Mutating a minibinder against a thioredoxin-dependent peroxiredoxin

Target peroxiredoxin: MIYFYPRDFTPGCTTEADEFSKDYNKFKKAGIEIVGISKDDVDSHRKFCDKMKIPYILLSDIDTEVSKKFGIWGKKKFMGREFMGIIRSTFLVNEKGKIFKVYPKVKPAGHSKEVLEAYANV

Starting binder, 65 residues: SRRQRALLRFAVALAEFAAYHDPVFRRGVAGLNPNLPTSVSDREYRRLRRAWREALREARRELRR

The site on the target included hydrophobic strand residues such as Ile57, Leu59, Phe91 and Ile99, a helix bearing Val66, Lys69 and Phe70, and a loop around Gly97. The binder met this surface with three helices and a connecting loop. All structures and binding outcomes here came from computation, and none was measured. Each variant was made from the best design so far, the incumbent, and compared with it.

1. The first variant combined A11L and L32F. The binder's Ala11, in helix 1, had touched target Phe70, while its loop residue Leu32 had met target Ile72, Ile87, Pro104 and Lys105. Binding with this pair was predicted to worsen. Leu11 additionally reached target Ile2, Ile37 and Val66, but Phe32 lost Ile72 and Lys105, and binder Gln4 lost its hydrogen bond to the target. The added bulk may have shifted the binder, though neither mutation could be blamed alone. The starting design remained the incumbent.

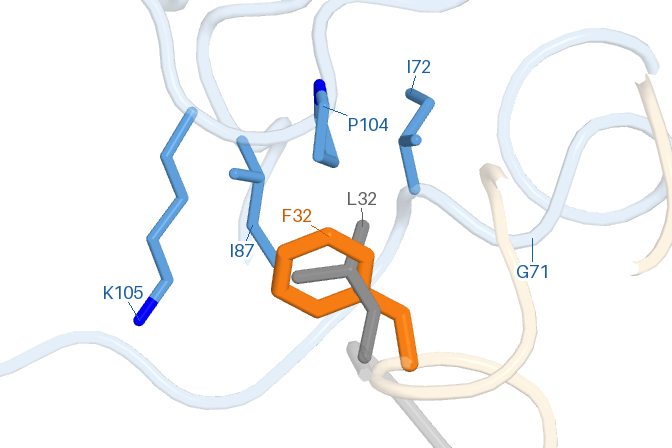
L32F is shown near target Ile72, Ile87, Pro104 and Lys105, with the old side chain gray, the new one orange and target residues blue. These views use one predicted model apiece and draw its polar contacts as dashes; a bond that most other predictions lack is treated as absent in the text.

2. A15S added a hydroxyl to a helix 1 alanine that lay against target Lys69 and Phe70. In the model, this mutation weakened binding to the target, and it was dropped. Serine kept both neighbors, so the likely cost was placing a polar group where a methyl had suited the nonpolar surface.

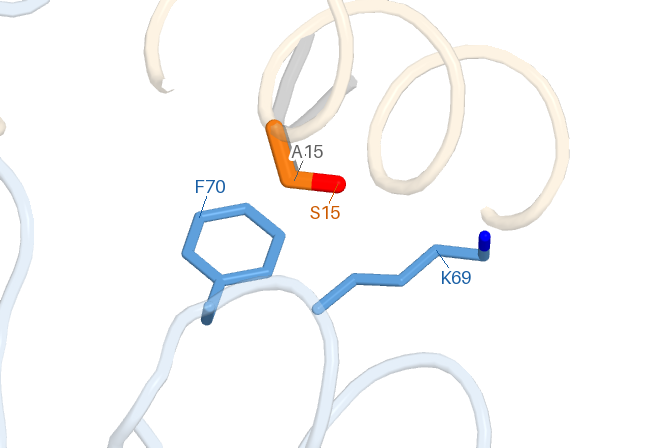
A15S is shown beside target Lys69 and Phe70.

3. L56W enlarged a helix 3 residue that rested on target Gly97. With L56W, the binder was expected to bind about as tightly. Tryptophan spread across target Glu95, Lys96 and Gly97 and hydrogen bonded to the Glu95 backbone. Extra contact with this polar loop apparently offered little, and the incumbent stayed.

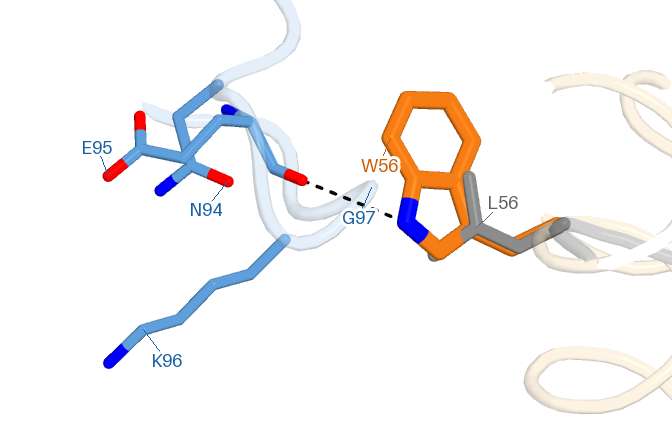
L56W is shown with target Glu95, Lys96 and Gly97.

4. A11I put a branched side chain on helix 1 where alanine had touched target Phe70. Predicted binding with A11I worsened. Isoleucine also reached target Ile2 and Ile37, but binder Gln4 lost its hydrogen bond and binder Leu7 left target Leu59. As in the leucine variant, a larger residue seemed to gain contacts at its neighbors' expense. Alanine was kept.

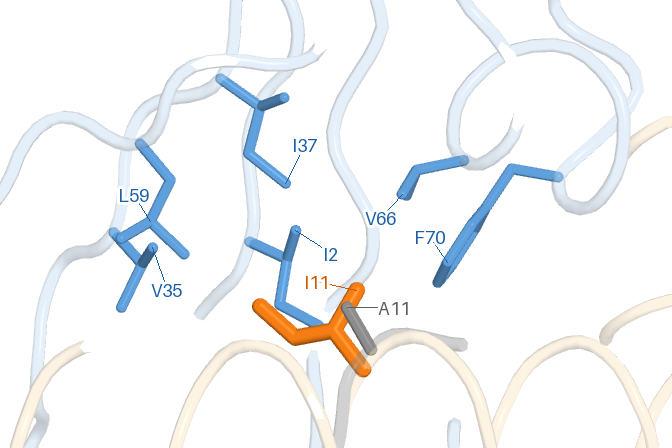
A11I is shown among target Ile2, Ile37, Leu59 and Phe70.

5. R3F replaced an arginine near the start of helix 1 that leaned on target Ile57. This mutation greatly weakened computed binding and was discarded. Phenylalanine still touched Ile57, and the modest changes elsewhere, including binder Leu7 leaving target Val35, did not explain so large a loss.

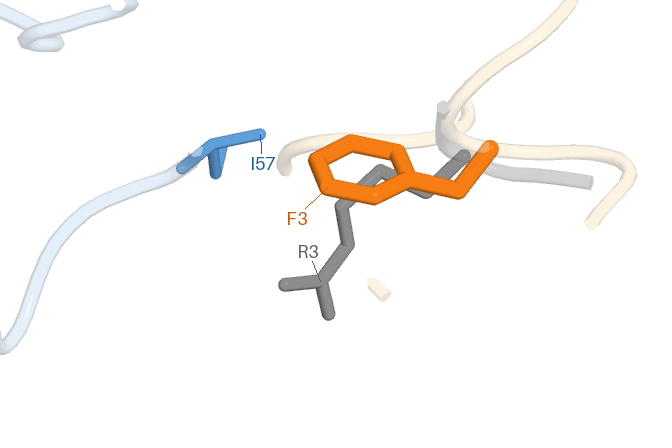
R3F is shown next to target Ile57.

6. L14H changed a helix 1 leucine that contacted target Ile99. With L14H, the binder was expected to bind far less tightly, and it could not be placed reliably on the target. Polar histidine probably suited this hydrophobic spot poorly, but there were no dependable contacts to inspect. Leucine stayed.

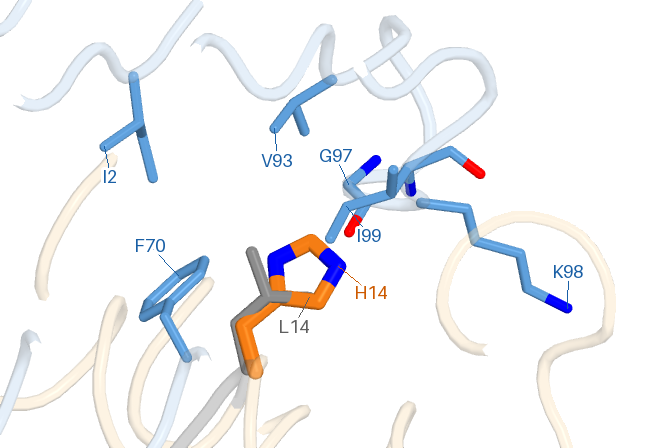
L14H is shown with target Phe70, Val93 and Ile99.

7. L7W came with P34Q. The binder's Leu7, in helix 1, had sat against target Val35, Ile57 and Leu59, and its loop residue Pro34 against target Gly71. Binding with the pair was predicted to worsen sharply, and neither was kept. Gln34 still met Gly71, whereas Trp7 touched target Glu33 and Val35 and gave up Ile57 and Leu59. The large ring may not have fitted leucine's space, although its effect was not isolated.

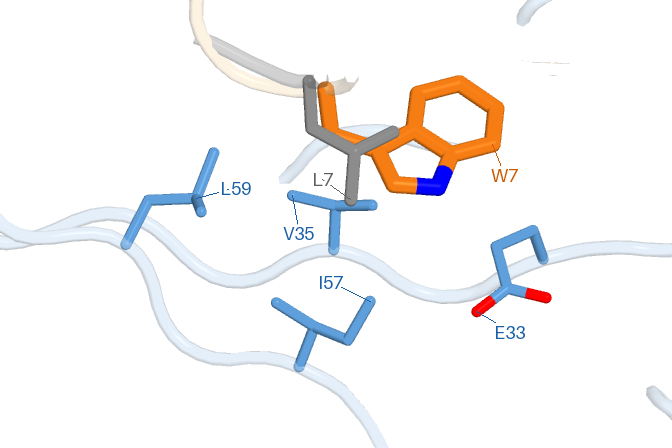
L7W is shown with target Glu33, Val35, Ile57 and Leu59.

8. F25E introduced a charge into helix 2, where phenylalanine had nestled against target Phe70, Phe91 and Ile99. The mutation weakened modelled binding and was set aside. Glutamate only grazed target Ile99 and Phe100, and binder Val24 lost its hold on both. A carboxylate was presumably a poor substitute for a ring covering a hydrophobic patch.

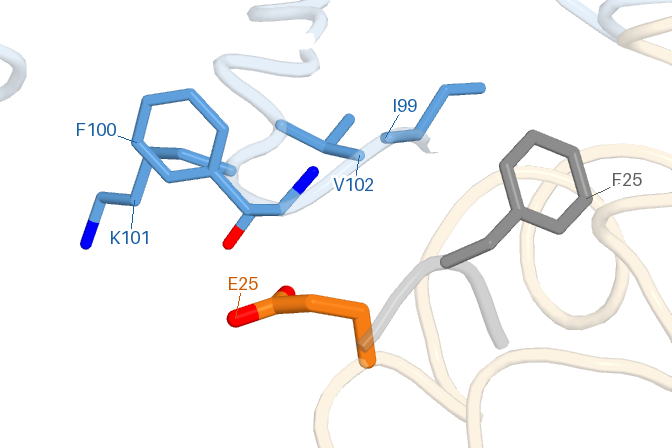
F25E is shown near target Ile99 and Phe100, with the old binder superimposed on the new pose.

9. L14I moved the branch point of the helix 1 leucine beside target Ile99. With L14I, the binder was expected to bind less tightly, so leucine remained. Isoleucine added target Phe70 and Val93, while binder Leu7, Leu32 and Pro34 lost contacts. Together with the histidine result, this suggested that shape mattered here as well as hydrophobicity.

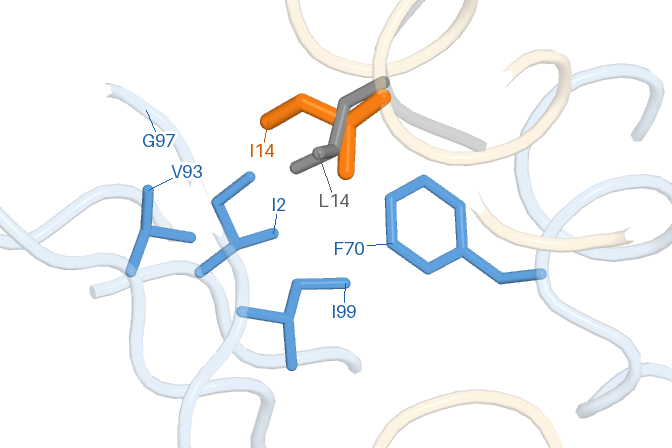
L14I is shown among target Phe70, Val93 and Ile99.

10. L7M and F25Q altered the binder leucine touching target Val35, Ile57 and Leu59 and the phenylalanine touching target Phe70, Phe91 and Ile99. Computed binding with both worsened greatly, and the incumbent held. Met7 retained only Leu59, and Gln25 only Ile99. Thinning both hydrophobic patches probably caused the loss, in unknown proportions.

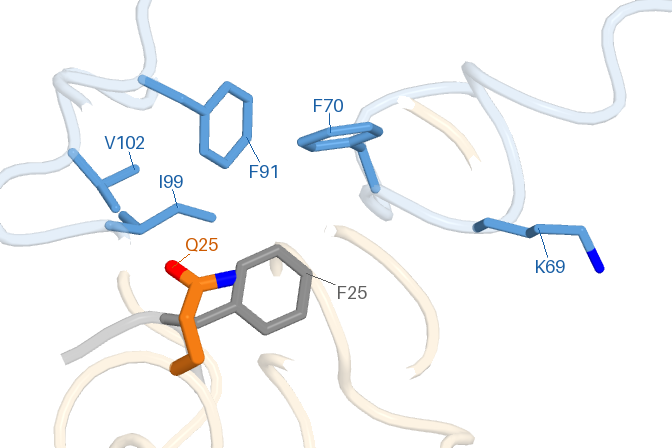
F25Q is shown with target Phe70, Phe91 and Ile99.

11. F25W enlarged the helix 2 ring that lay on target Phe70, Phe91 and Ile99. This mutation was predicted to weaken binding and was not adopted. Tryptophan kept those partners and hydrogen bonded to the Phe70 backbone, but binder Val12, Leu32 and Pro34 lost contacts. Making room for the larger ring may have disturbed the surrounding fit.

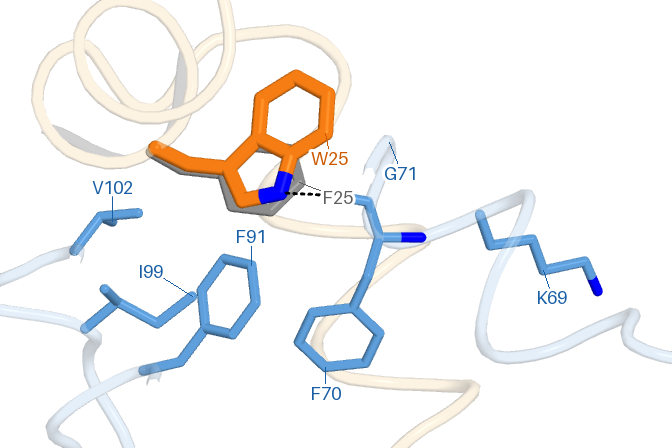
F25W is shown beside target Phe70, Phe91 and Ile99.

12. R3M was paired with V29L. Binder Arg3 had touched target Ile57, and the binder's loop residue Val29 had touched target Phe91. With these mutations, the binder was expected to bind less tightly, and both were dropped. Each new residue kept its partner, but the hydrogen bond from binder Gln4 disappeared. Both variants lacking Arg3 fared poorly, hinting that its charge helped, though V29L could have contributed here.

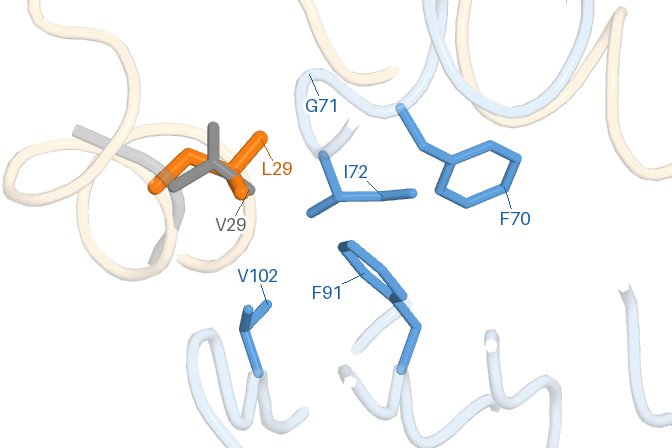
V29L is shown near target Phe70, Ile72 and Phe91.

13. L7I reshaped the helix 1 leucine that met target Val35, Ile57 and Leu59. Modelled binding with L7I worsened, leaving the incumbent in place. Isoleucine kept Val35 and Leu59 but missed Ile57, as tryptophan and methionine had. Leucine's shape seemed best suited to spanning Ile57 and Leu59.

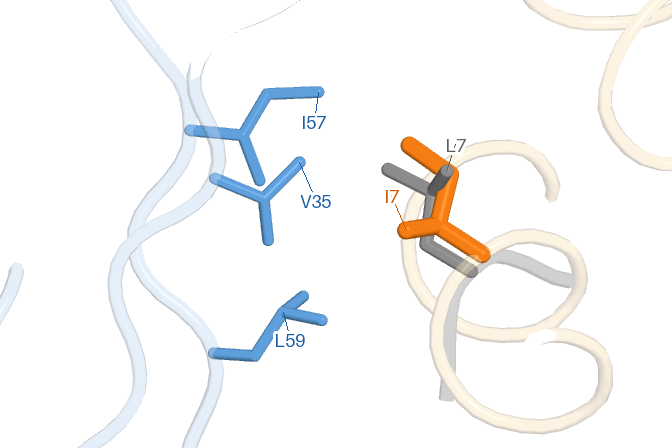
L7I is shown with target Val35, Ile57 and Leu59.

14. A11D accompanied L36W. Binder Ala11 had contacted target Phe70, while the binder's loop residue Leu36 had only brushed target Lys69. Together the mutations greatly weakened predicted binding and were rejected. Trp36 lay against target Lys69, Phe70 and Gly71, and Asp11 stayed on Phe70. Burying a charge in hydrophobic surroundings was a plausible cause, but aspartate was not tested alone.

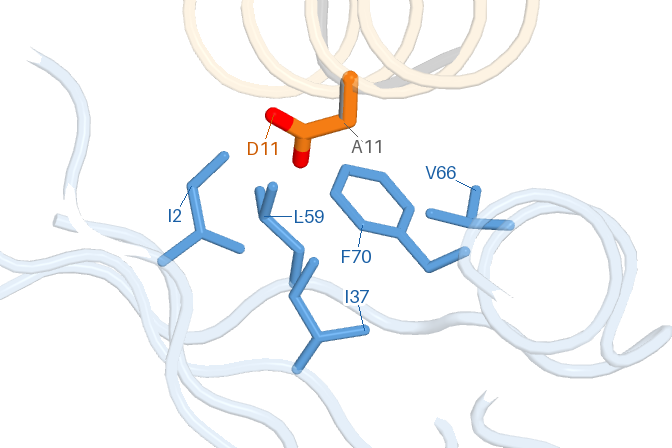
A11D is shown among target Ile2, Ile37, Val66 and Phe70.

15. V12E placed an acidic residue on helix 1 where valine had touched target Lys69. With V12E, the binder was expected to bind more tightly. Glutamate lay along target Val66 and Lys69 and formed a salt bridge with that lysine, which already paired with binder Glu16. Complementary charge with no sacrifice of local packing probably explained the gain. This variant became the incumbent.

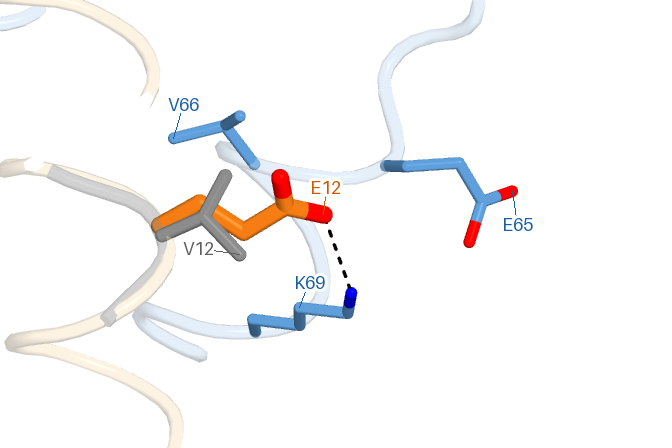
V12E is shown with target Glu65, Val66 and Lys69.

16. Q4M replaced a helix 1 glutamine that touched target Leu59 and hydrogen bonded to the backbone of target Leu58. Binding with Q4M was predicted to improve. Methionine gave up the hydrogen bond and kept Leu59. A nonpolar side chain may have suited that leucine better and cost less to remove from water. Q4M joined V12E in the incumbent.

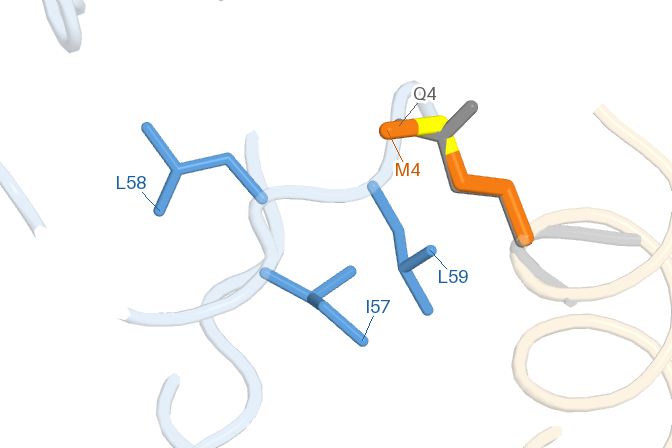
Q4M is shown beside target Ile57, Leu58 and Leu59.

17. D22N and L32P changed two binder loop residues. Asp22 had made only glancing contact with target Lys98 and Ile99, and Leu32 had rested on target Ile87, Pro104 and Lys105. The pair strengthened computed binding, and both were carried forward. Asn22 hydrogen bonded to the Ile99 backbone, while Pro32 made no lasting contact. Nearby, binder Asn33 gained hydrogen bonds to the backbone of target Lys68 and Lys69, and binder Asn35 met Lys68. Proline may have reshaped the loop favorably, but the credit could not be divided.

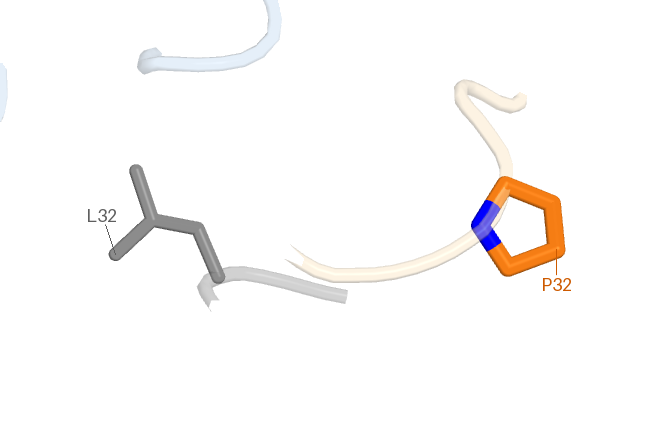
L32P is shown with the old binder superimposed on the new pose and no target residue near enough to draw.

18. L8V shortened a helix 1 leucine that bridged target Leu59 and Val66. With L8V, the binder was expected to bind much less tightly, and no trustworthy bound arrangement emerged. Valine's shorter reach and lower preference for helices were possible reasons, with no contacts to confirm either. The incumbent stayed.

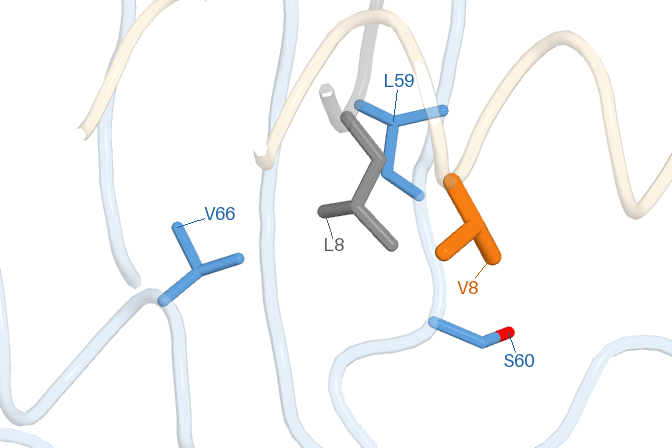
L8V is shown with target Leu59, Ser60 and Val66.

The best design carried Q4M, V12E, D22N and L32P. Its predicted binding was far better than that of the starting design, and its interface was modelled with confidence.

Final binder: SRRMRALLRFAEALAEFAAYHNPVFRRGVAGPNPNLPTSVSDREYRRLRRAWREALREARRELRR

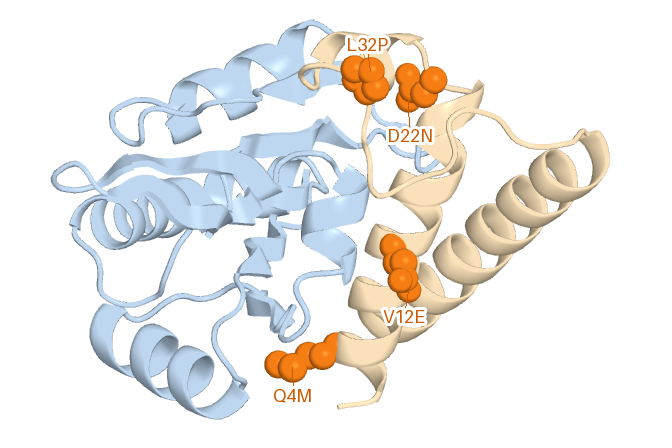
The whole final complex is shown with the target pale blue, the binder pale orange and the side chains changed by Q4M, V12E, D22N and L32P as orange spheres.

Against this target, the predictions favored a closely fitted hydrophobic face. On the binder's helix 1, that meant Met4, Leu7 and Leu8 around target Leu59, Leu14 against target Ile99, and small alanines at positions 11 and 15 against target Phe70, with Arg3 retained beside target Ile57. On helix 2, binder Phe25 covered target Phe70, Phe91 and Ile99. On helix 3, binder Trp52 and Arg60, never varied, hydrogen bonded to the backbone of target Gly97 and Glu95 respectively, while position 56 accepted leucine or tryptophan.

Polar residues were favored where they had partners: binder Glu12 and Glu16 with target Lys69, and binder Asn22 and Asn33 with the target backbone, an arrangement that appeared when D22N and L32P came together. The predictions argued against polar or charged groups in the hydrophobic patches, extra bulk at binder positions 11 and 25, and isoleucine or valine in place of the leucines at 7, 8 and 14. They also warned against chasing new contacts that displaced those the neighboring residues already made.